The target is an Rrf2 family transcriptional regulator from Eubacteriales, possibly a single domain of it: MQLNIATDYAVRIVIYMAKQRRIVSSRELSENLKISQPFIYKIMRKLNHAGILAINTGIHGGYILQKETEQINLFEIMDTMERTMKWNRCLEDDRYCSCFATEACRLRETYLKMQEHFENELKETTIQKIIK

The starting binder is a 124-residue nanobody: EVQLLESGGGEVQPGGSLRLSCAASGFTFSKYVMSWYRQAPGKQREWVSTILTNGTPHYAESVKGRFTISRDNAKNTLYLQMSSLRAEDTAVYYCARFGNDAASDDPDDEHSVWGQGTLVTVKP

Backbone model:
């Protein structure tokens, strides 16, 4: 089970920006992270929509983090970029189960505990902790 | 409509001080990251300073210790206090609002906005 490549790039972009503490251009990101500028634009729109960064558009523009690095965690970046953070289909809000198991499902209860621990670990992992 | 109007520019002697203001209207000012840029004659526009929504400032290395960015959310006004001015600070100073789709009073708020600029001249 792997993060989407766009999610991995999003985390790397935020880490890079957190270390710079200034406006950063798409060209600078492309050159330092080896990510194409068109792909950077797609990622940055999603991160902007989520409130993680602010954008100054145009050829003289750039990007800056909108929050302190202590207020940005891995969960919110990954949740922004991934379609779902749920390990298994039965953990989604509709509780879909192809075997018609419901709230009495011990496997689902196990997955739910693991899911909660996984999410809590991500939420506790701030960008500040990564860059120290 | 979204508008940014800079004021406070003028002529000043080296070592002098000026305070620039940027009056904002047409959007919820407190929800947006705001910046100052400048453009000297014949040069590219360069970033000067940014202030986050919580008031945290960031500065270009060339102005650290001499310039102070601030905001007054009650007055919808961005400020740049400039001190120890030098000839190389001569430029048109622009106020800028960064795009912030998450702040959306308007679904199209992802776009940046620029003011018309105010001229600062530091006499040789």
């Amino acid at each position: 089970m792997q993060l989407n490549i766009a999610t991995d790039y999003a985390v790397r972009i935020v880490i890079y920006m957190a270390k710079q503490r200034r406006i950063v251009s798409s060209r600078e990101l492309s050159e330092n992270l080896k990510i194409s500028q068109p792909f950077i634009y797609k990622i940055m729109r999603k991160l902007n929509h989520a409130g993680i960064l602010a954008i100054n558009t145009g050829i003289h523009g750039g990007y800056i983090l909108q929050k302190e690095t202590e207020q940005i965690n891995l969960f919110e970046i990954m949740d922004t970029m991934e379609r779902t953070m749920k390990w298994n289909r039965c953990l989604e809000d509709d509780r879909y189960c192809s075997c018609f198991a419901t709230e009495a499902c011990r496997l689902r209860e196990t997955y739910l505990k693991m899911q909660e621990h996984f999410e809590n670990e991500l939420k506790e992992t701030t960008i500040q902790k990564i860059i120290k | 409509e979204v508008q940014l109007l800079e004021s406070g520019g003028g002529e000043v002697q080296p070592g002098g001080s000026l305070r620039l203001s940027c009056a904002a209207s047409g959007f919820t000012f407190s929800k947006y990251v705001m910046s100052w840029y400048r453009q000297a004659p014949g040069k590219q526009r360069e970033w000067v300073s940014t202030i986050l929504t919580n008031g945290t400032p960031h500065y270009a290395e060339s102005v650290k210790g001499r310039f102070t960015i601030s905001r007054d959310n009650a007055k919808n006004t961005l400020y740049l206090q400039m001190s120890s001015l030098r000839a190389e600070d001569t430029a048109v100073y622009y106020c800028a609002r960064f795009g912030n789709d998450a702040a959306s009073d308007d679904p199209d708020d992802e776009h940046s906005v620029w003011g018309q600029g105010t001229l600062v001249t530091v006499k040789p």

The site centers on target strand residues Ala54, Ile55, Asn56 and Ile64. Around them lie Asn48 and His49 on a helix, and loop residues including Arg21, Ile23, Thr57, Gln66 and Glu68. The nanobody meets this surface with all three CDR loops and part of its framework. Numbering runs sequentially along each chain and follows no antibody scheme.

Every structure here, and every gain, loss or tie, is a computational estimate rather than a measurement. Each design is built on the best one so far, the incumbent, and compared with it.

## Design 1: T56H

The change modeled here is T56H, and it appears to leave binding about the same. In CDR2, Thr56 rests against the target's Glu68 and hydrogen-bonds to it, and histidine does both jobs too. Nearby, binder Leu52 gains contact with target Lys67, while binder Asn54 loses its hydrogen bond to Glu68. The trade seems even, and the starting design remains the incumbent.

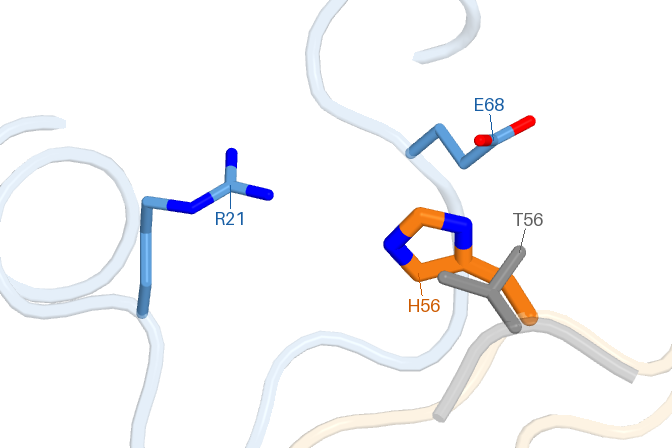
T56H beside target Arg21 and Glu68, with the old side chain in gray, the new one in orange and target residues in blue. In every panel, a dashed line is a polar contact in that particular model; the text counts only contacts that most of the models share.

## Design 2: L52T+T56A

Set against the incumbent, L52T+T56A is predicted to be a weaker binder. Both changes shorten CDR2 side chains: Leu52 lies against the target's Gln66, and Thr56 offers target Glu68 a hydroxyl that alanine lacks. The variant cannot be placed reliably on the target, so lost contact surface is only a plausible explanation.

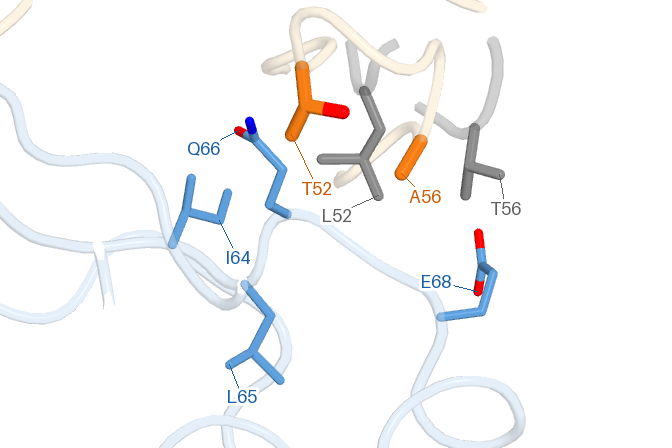
L52T+T56A with target Ile64, Leu65, Gln66 and Glu68.

## Design 3: V33N+G99Q

For V33N+G99Q, the model expects binding to fall. Val33 in CDR1 touches target Ala54 and Gln66, while the backbone of Gly99 in CDR3 hydrogen-bonds to target Asn48 and to the backbone of target Ile55. No dependable bound structure emerges. Polar amides may be costly to bury at such close quarters, though either change could be responsible.

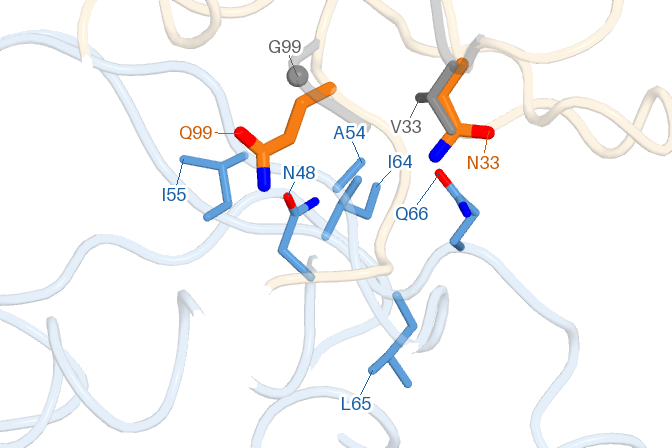
V33N+G99Q laid onto the incumbent's pose, near target Asn48, Ala54, Ile55 and Gln66.

## Design 4: F98I+S112L

I'd call F98I+S112L a predicted loser for binding. Both positions are in CDR3. Phe98 spreads across target Ile23, Ala54, Ile55, Asn56 and Ile64, and Ser112 hydrogen-bonds to target Asn56 and Thr57. The new arrangement is uncertain, but leucine has no hydroxyl to stand in for serine's, and isoleucine is shaped very differently from a flat ring. Either could account for the loss.

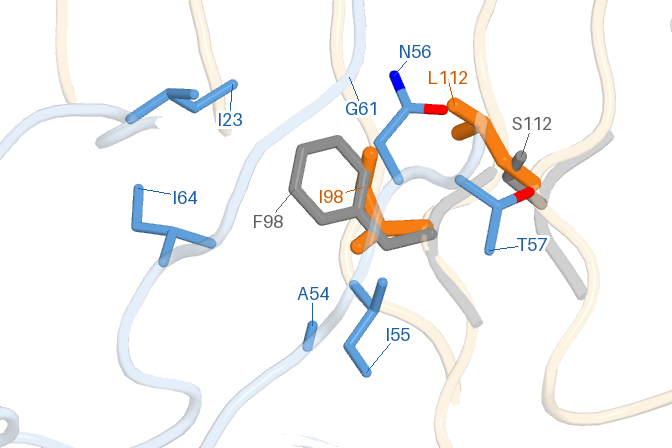
F98I+S112L overlaid on the incumbent's pose, with target Ile23, Ala54, Ile55, Asn56, Thr57 and Ile64.

## Design 5: T56I+G99V

The computed effect of T56I+G99V on binding is an improvement. Val99 keeps the backbone hydrogen bonds to target Asn48 and Ile55, and adds a nonpolar side chain against Ile55. Binder Ile56 still touches target Glu68, although neither it nor binder Asn54 now hydrogen-bonds there.

Valine favors an extended backbone, so it may steady the pairing with the target strand while filling space that glycine leaves empty. The credit can't be divided, however, and both changes pass into the new incumbent.

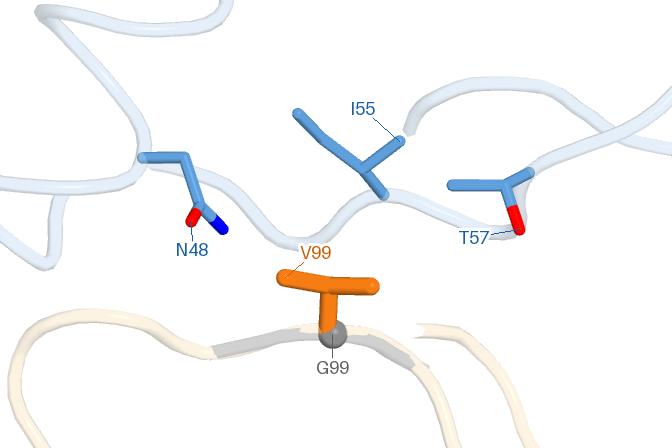
G99V with target Asn48, Ile55 and Thr57.

## Design 6: I56R

With I56R on the binder, predicted affinity roughly matches the incumbent's. Arginine stays against target Glu68 and forms a salt bridge with it, while framework Trp114 picks up contact with target His60. A charge pair looks attractive, but the cost of shedding water and ordering a long side chain may cancel its benefit. Ile56 stays.

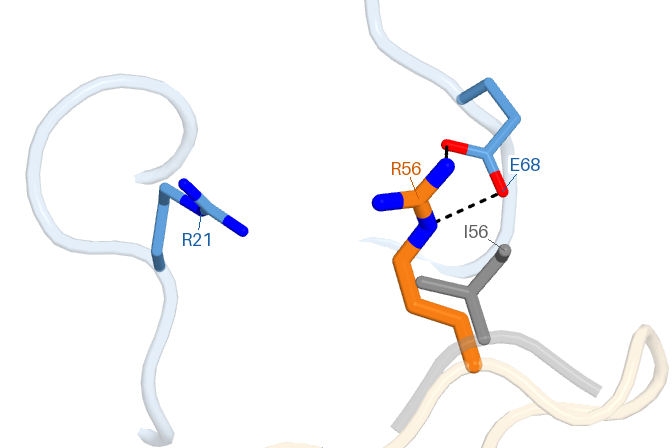
I56R alongside target Arg21 and Glu68.

## Design 7: V33Y

Modeled on its own, V33Y appears to impair binding severely. Binder Val33 fits against target Ala54 and Gln66, and with tyrosine there the nanobody has no convincing placement. The likeliest reading is that a large aromatic ring overfills a space suited to a small side chain.

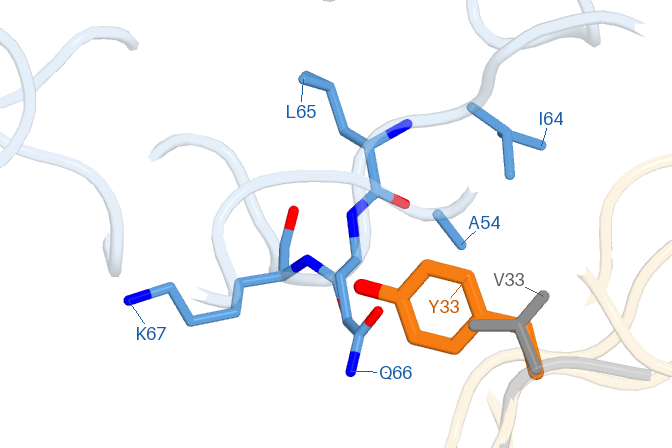
V33Y superimposed on the incumbent's pose, near target Ala54, Ile64 and Gln66.

## Design 8: F98L

The F98L variant is a stronger predicted binder than the incumbent. Leu98 keeps contact with the target strand at Ala54, Ile55 and Asn56, but gives up the ring's reach to target Ile23 and Ile64. The contacts alone don't explain the gain. Perhaps the smaller, more flexible side chain lets CDR3 settle with less strain. Leu98 is carried forward with Ile56 and Val99.

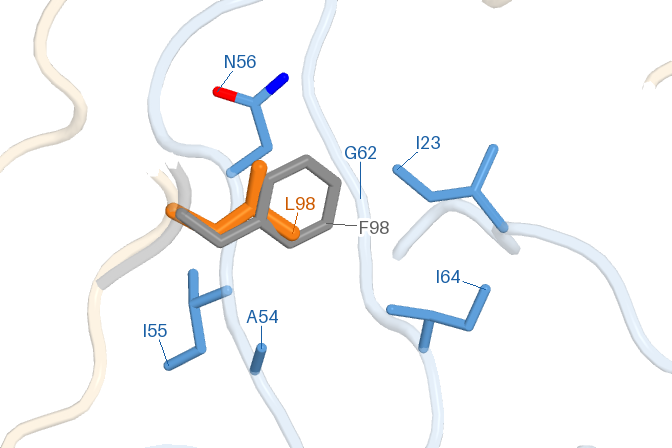
F98L among target Ile23, Ala54, Ile55, Asn56 and Ile64.

## Design 9: L52M+E110M

For L52M+E110M, binding is expected to drop. Met52 lies against target Gln66 much as leucine does. In CDR3, Glu110 only grazes the target's Arg45 and Thr57, and Met110 keeps just the faint contact with Thr57. Such small differences leave the cause unclear. Removing a negative charge near that arginine could matter, as could methionine's extra flexibility at position 52.

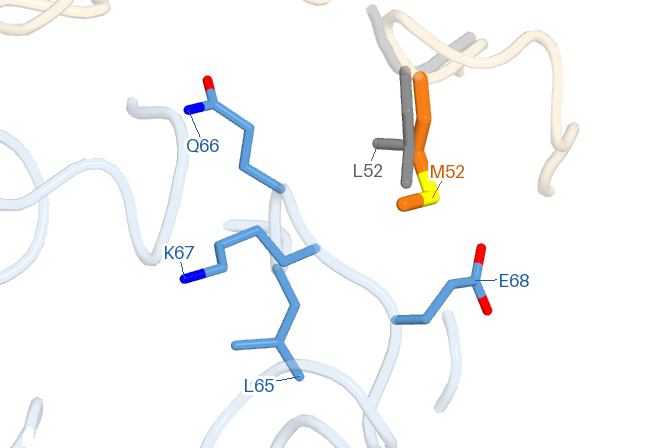
L52M next to target Leu65, Gln66, Lys67 and Glu68.

## Design 10: V33Y+L98R

On the prediction, I'd call V33Y+L98R a heavy loser for binding. The incumbent's Val33 and Leu98 both meet target Ala54, and replacing them leaves no trustworthy pose. Arginine would bring a charge into a closely packed spot, which is usually costly. Still, V33Y causes a large predicted loss alone, so this design says little about arginine itself.

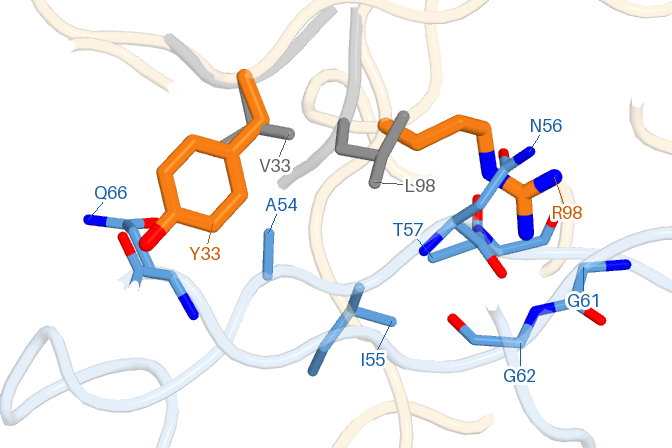
V33Y+L98R placed on the incumbent's pose, with target Ala54, Ile55, Asn56 and Gln66.

## Design 11: L52R+V99I

The predicted effect of L52R+V99I on binding is a large reduction. Arginine replaces the leucine beside target Gln66, and isoleucine adds a carbon to the valine against target Ile55. The complex is too uncertain to read new contacts from. Position 99 may have little room to spare, position 52 may not tolerate a long charged residue, or both.

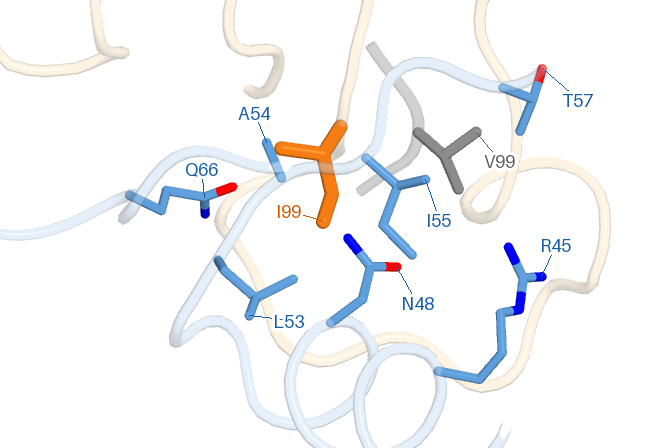
V99I laid onto the incumbent's pose, near target Asn48, Ala54, Ile55 and Thr57.

## Design 12: N54R+V99L

With N54R+V99L, computed affinity falls far below the incumbent's. Leu99 preserves the backbone hydrogen bonds and the contact with target Ile55, and even reaches target Thr57. In CDR2, Asn54 only brushes target Glu68 and Gln71, and Arg54 brushes Gln71 alone.

Nothing in these contacts accounts for so large a loss. A size limit at position 99 would fit the glutamine, isoleucine and leucine designs, but each of them carries a second change.

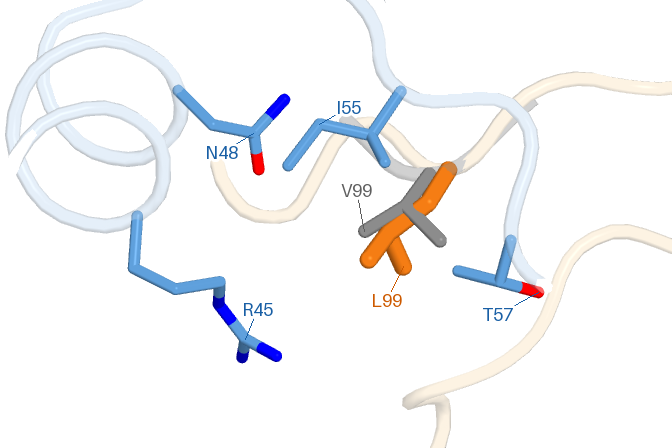
V99L with the target's Arg45, Asn48, Ile55 and Thr57.

## Design 13: H58L+H111S

In the model, H58L+H111S appears to leave binding essentially unaffected. His58 in CDR2 sits against target Ile64, and leucine there also touches target Arg21. Position 111 in CDR3 skims target Thr57 as either histidine or serine. Elsewhere, binder Asp101 loses its hydrogen bond to target His49. Small gains and losses may offset each other, and neither change is kept.

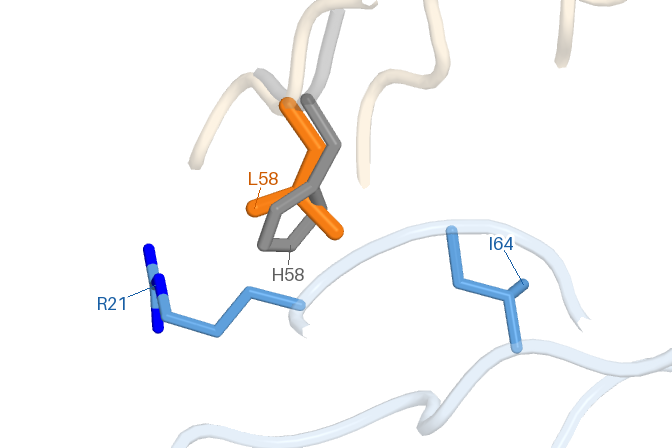
H58L beside target Arg21 and Ile64.

## Design 14: I56V+L98M

Compared with the incumbent, I56V+L98M is predicted to be a roughly equivalent binder. Binder Val56 still touches target Glu68. Met98 holds leucine's contacts along the target strand and extends to target Ile64, with no evident reward for the pair. Methionine shares leucine's flexible, nonpolar character, which may be what this spot needs. The incumbent stands.

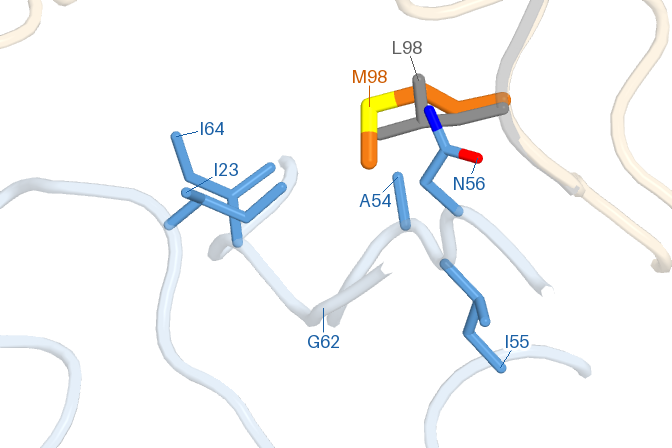
L98M among target Ala54, Ile55, Asn56 and Ile64.

## Design 15: H58Y+D101L

For H58Y+D101L, the model expects binding to rise. Tyr58 keeps contact with target Ile64 and adds target Arg21, whose long side chain is a natural partner for an aromatic ring. In CDR3, Leu101 retains the backbone hydrogen bond to target Asn48, though it loses aspartate's packing there. It also trades a hydrogen bond to target His49 for nonpolar contact with that residue.

Leucine is easier to bury than a charged aspartate, so either change could plausibly help. Both join the incumbent.

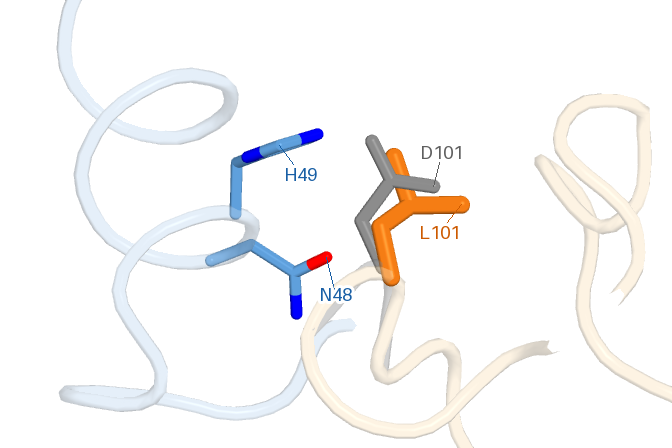
D101L with target Asn48 and His49.

## Design 16: T50P+L98I

I'd call T50P+L98I a loser for predicted binding, by a wide margin. Pro50 in CDR2 touches target Ile64 as threonine does, and Ile98 meets the same strand residues as leucine. Binder Asn54 gains a hydrogen bond to target Glu68 and binder Leu101 settles against target Asn48, while binder Ser112 loses its packing with target Asn56.

These shifts hardly explain the result. Proline lacks a backbone NH and may distort the start of CDR2, or isoleucine's branching near the backbone may fit poorly at 98. Neither change is kept.

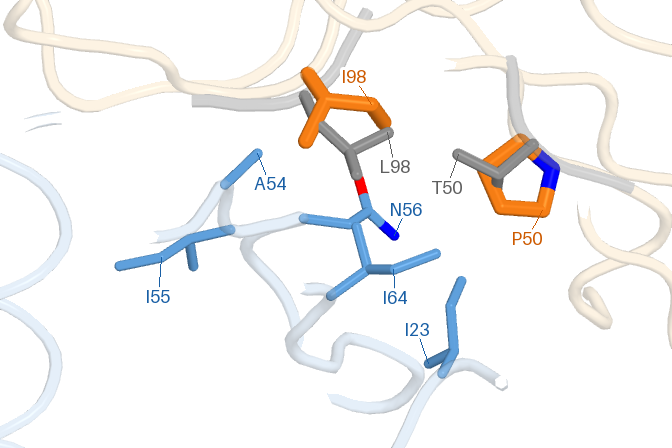
T50P+L98I near target Ile23, Ala54, Ile55, Asn56 and Ile64.

## What this target wants

The best design overall carries T56I+H58Y+F98L+G99V+D101L: EVQLLESGGGEVQPGGSLRLSCAASGFTFSKYVMSWYRQAPGKQREWVSTILTNGIPYYAESVKGRFTISRDNAKNTLYLQMSSLRAEDTAVYYCARLVNLAASDDPDDEHSVWGQGTLVTVKP

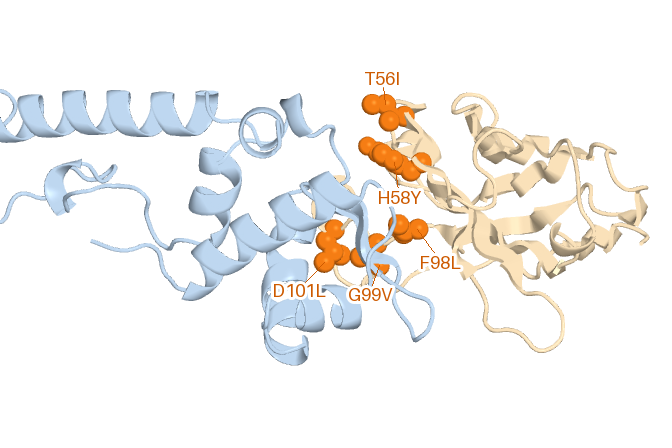
The whole final complex, with the target in pale blue, the binder in pale orange and side chains that differ from the start as orange spheres.

This design is predicted to bind far better than the start, although its modeled interface is only moderately certain.

CDR3 carries the center of that interface. The predictions favor a flexible nonpolar residue at binder position 98, with leucine ahead of phenylalanine and methionine apparently tolerated. They favor valine at 99, paired backbone to backbone with target Ile55, and leucine at 101 against target His49, along with CDR2 tyrosine at 58 against target Arg21 and Ile64. The evidence for these last three comes from paired changes.

Around that center, the favored binder keeps a small Val33, Thr50 and Leu52. Its Ser112 and framework Tyr37 hydrogen-bond to target Asn56, and its framework Trp47 and Trp114 add packing, though the framework residues are never varied. Binder position 56 is permissive, and even a salt bridge to target Glu68 brings no clear benefit.

The clearest thing to avoid is a bulky ring at binder position 33. Paired changes also cast doubt on anything larger than valine at 99, isoleucine at 98, proline at 50, and replacing Leu52 or Ser112. Overall, the predictions favor well-sized, largely nonpolar side chains around intact backbone hydrogen bonds to the target's Asn48 and Ile55.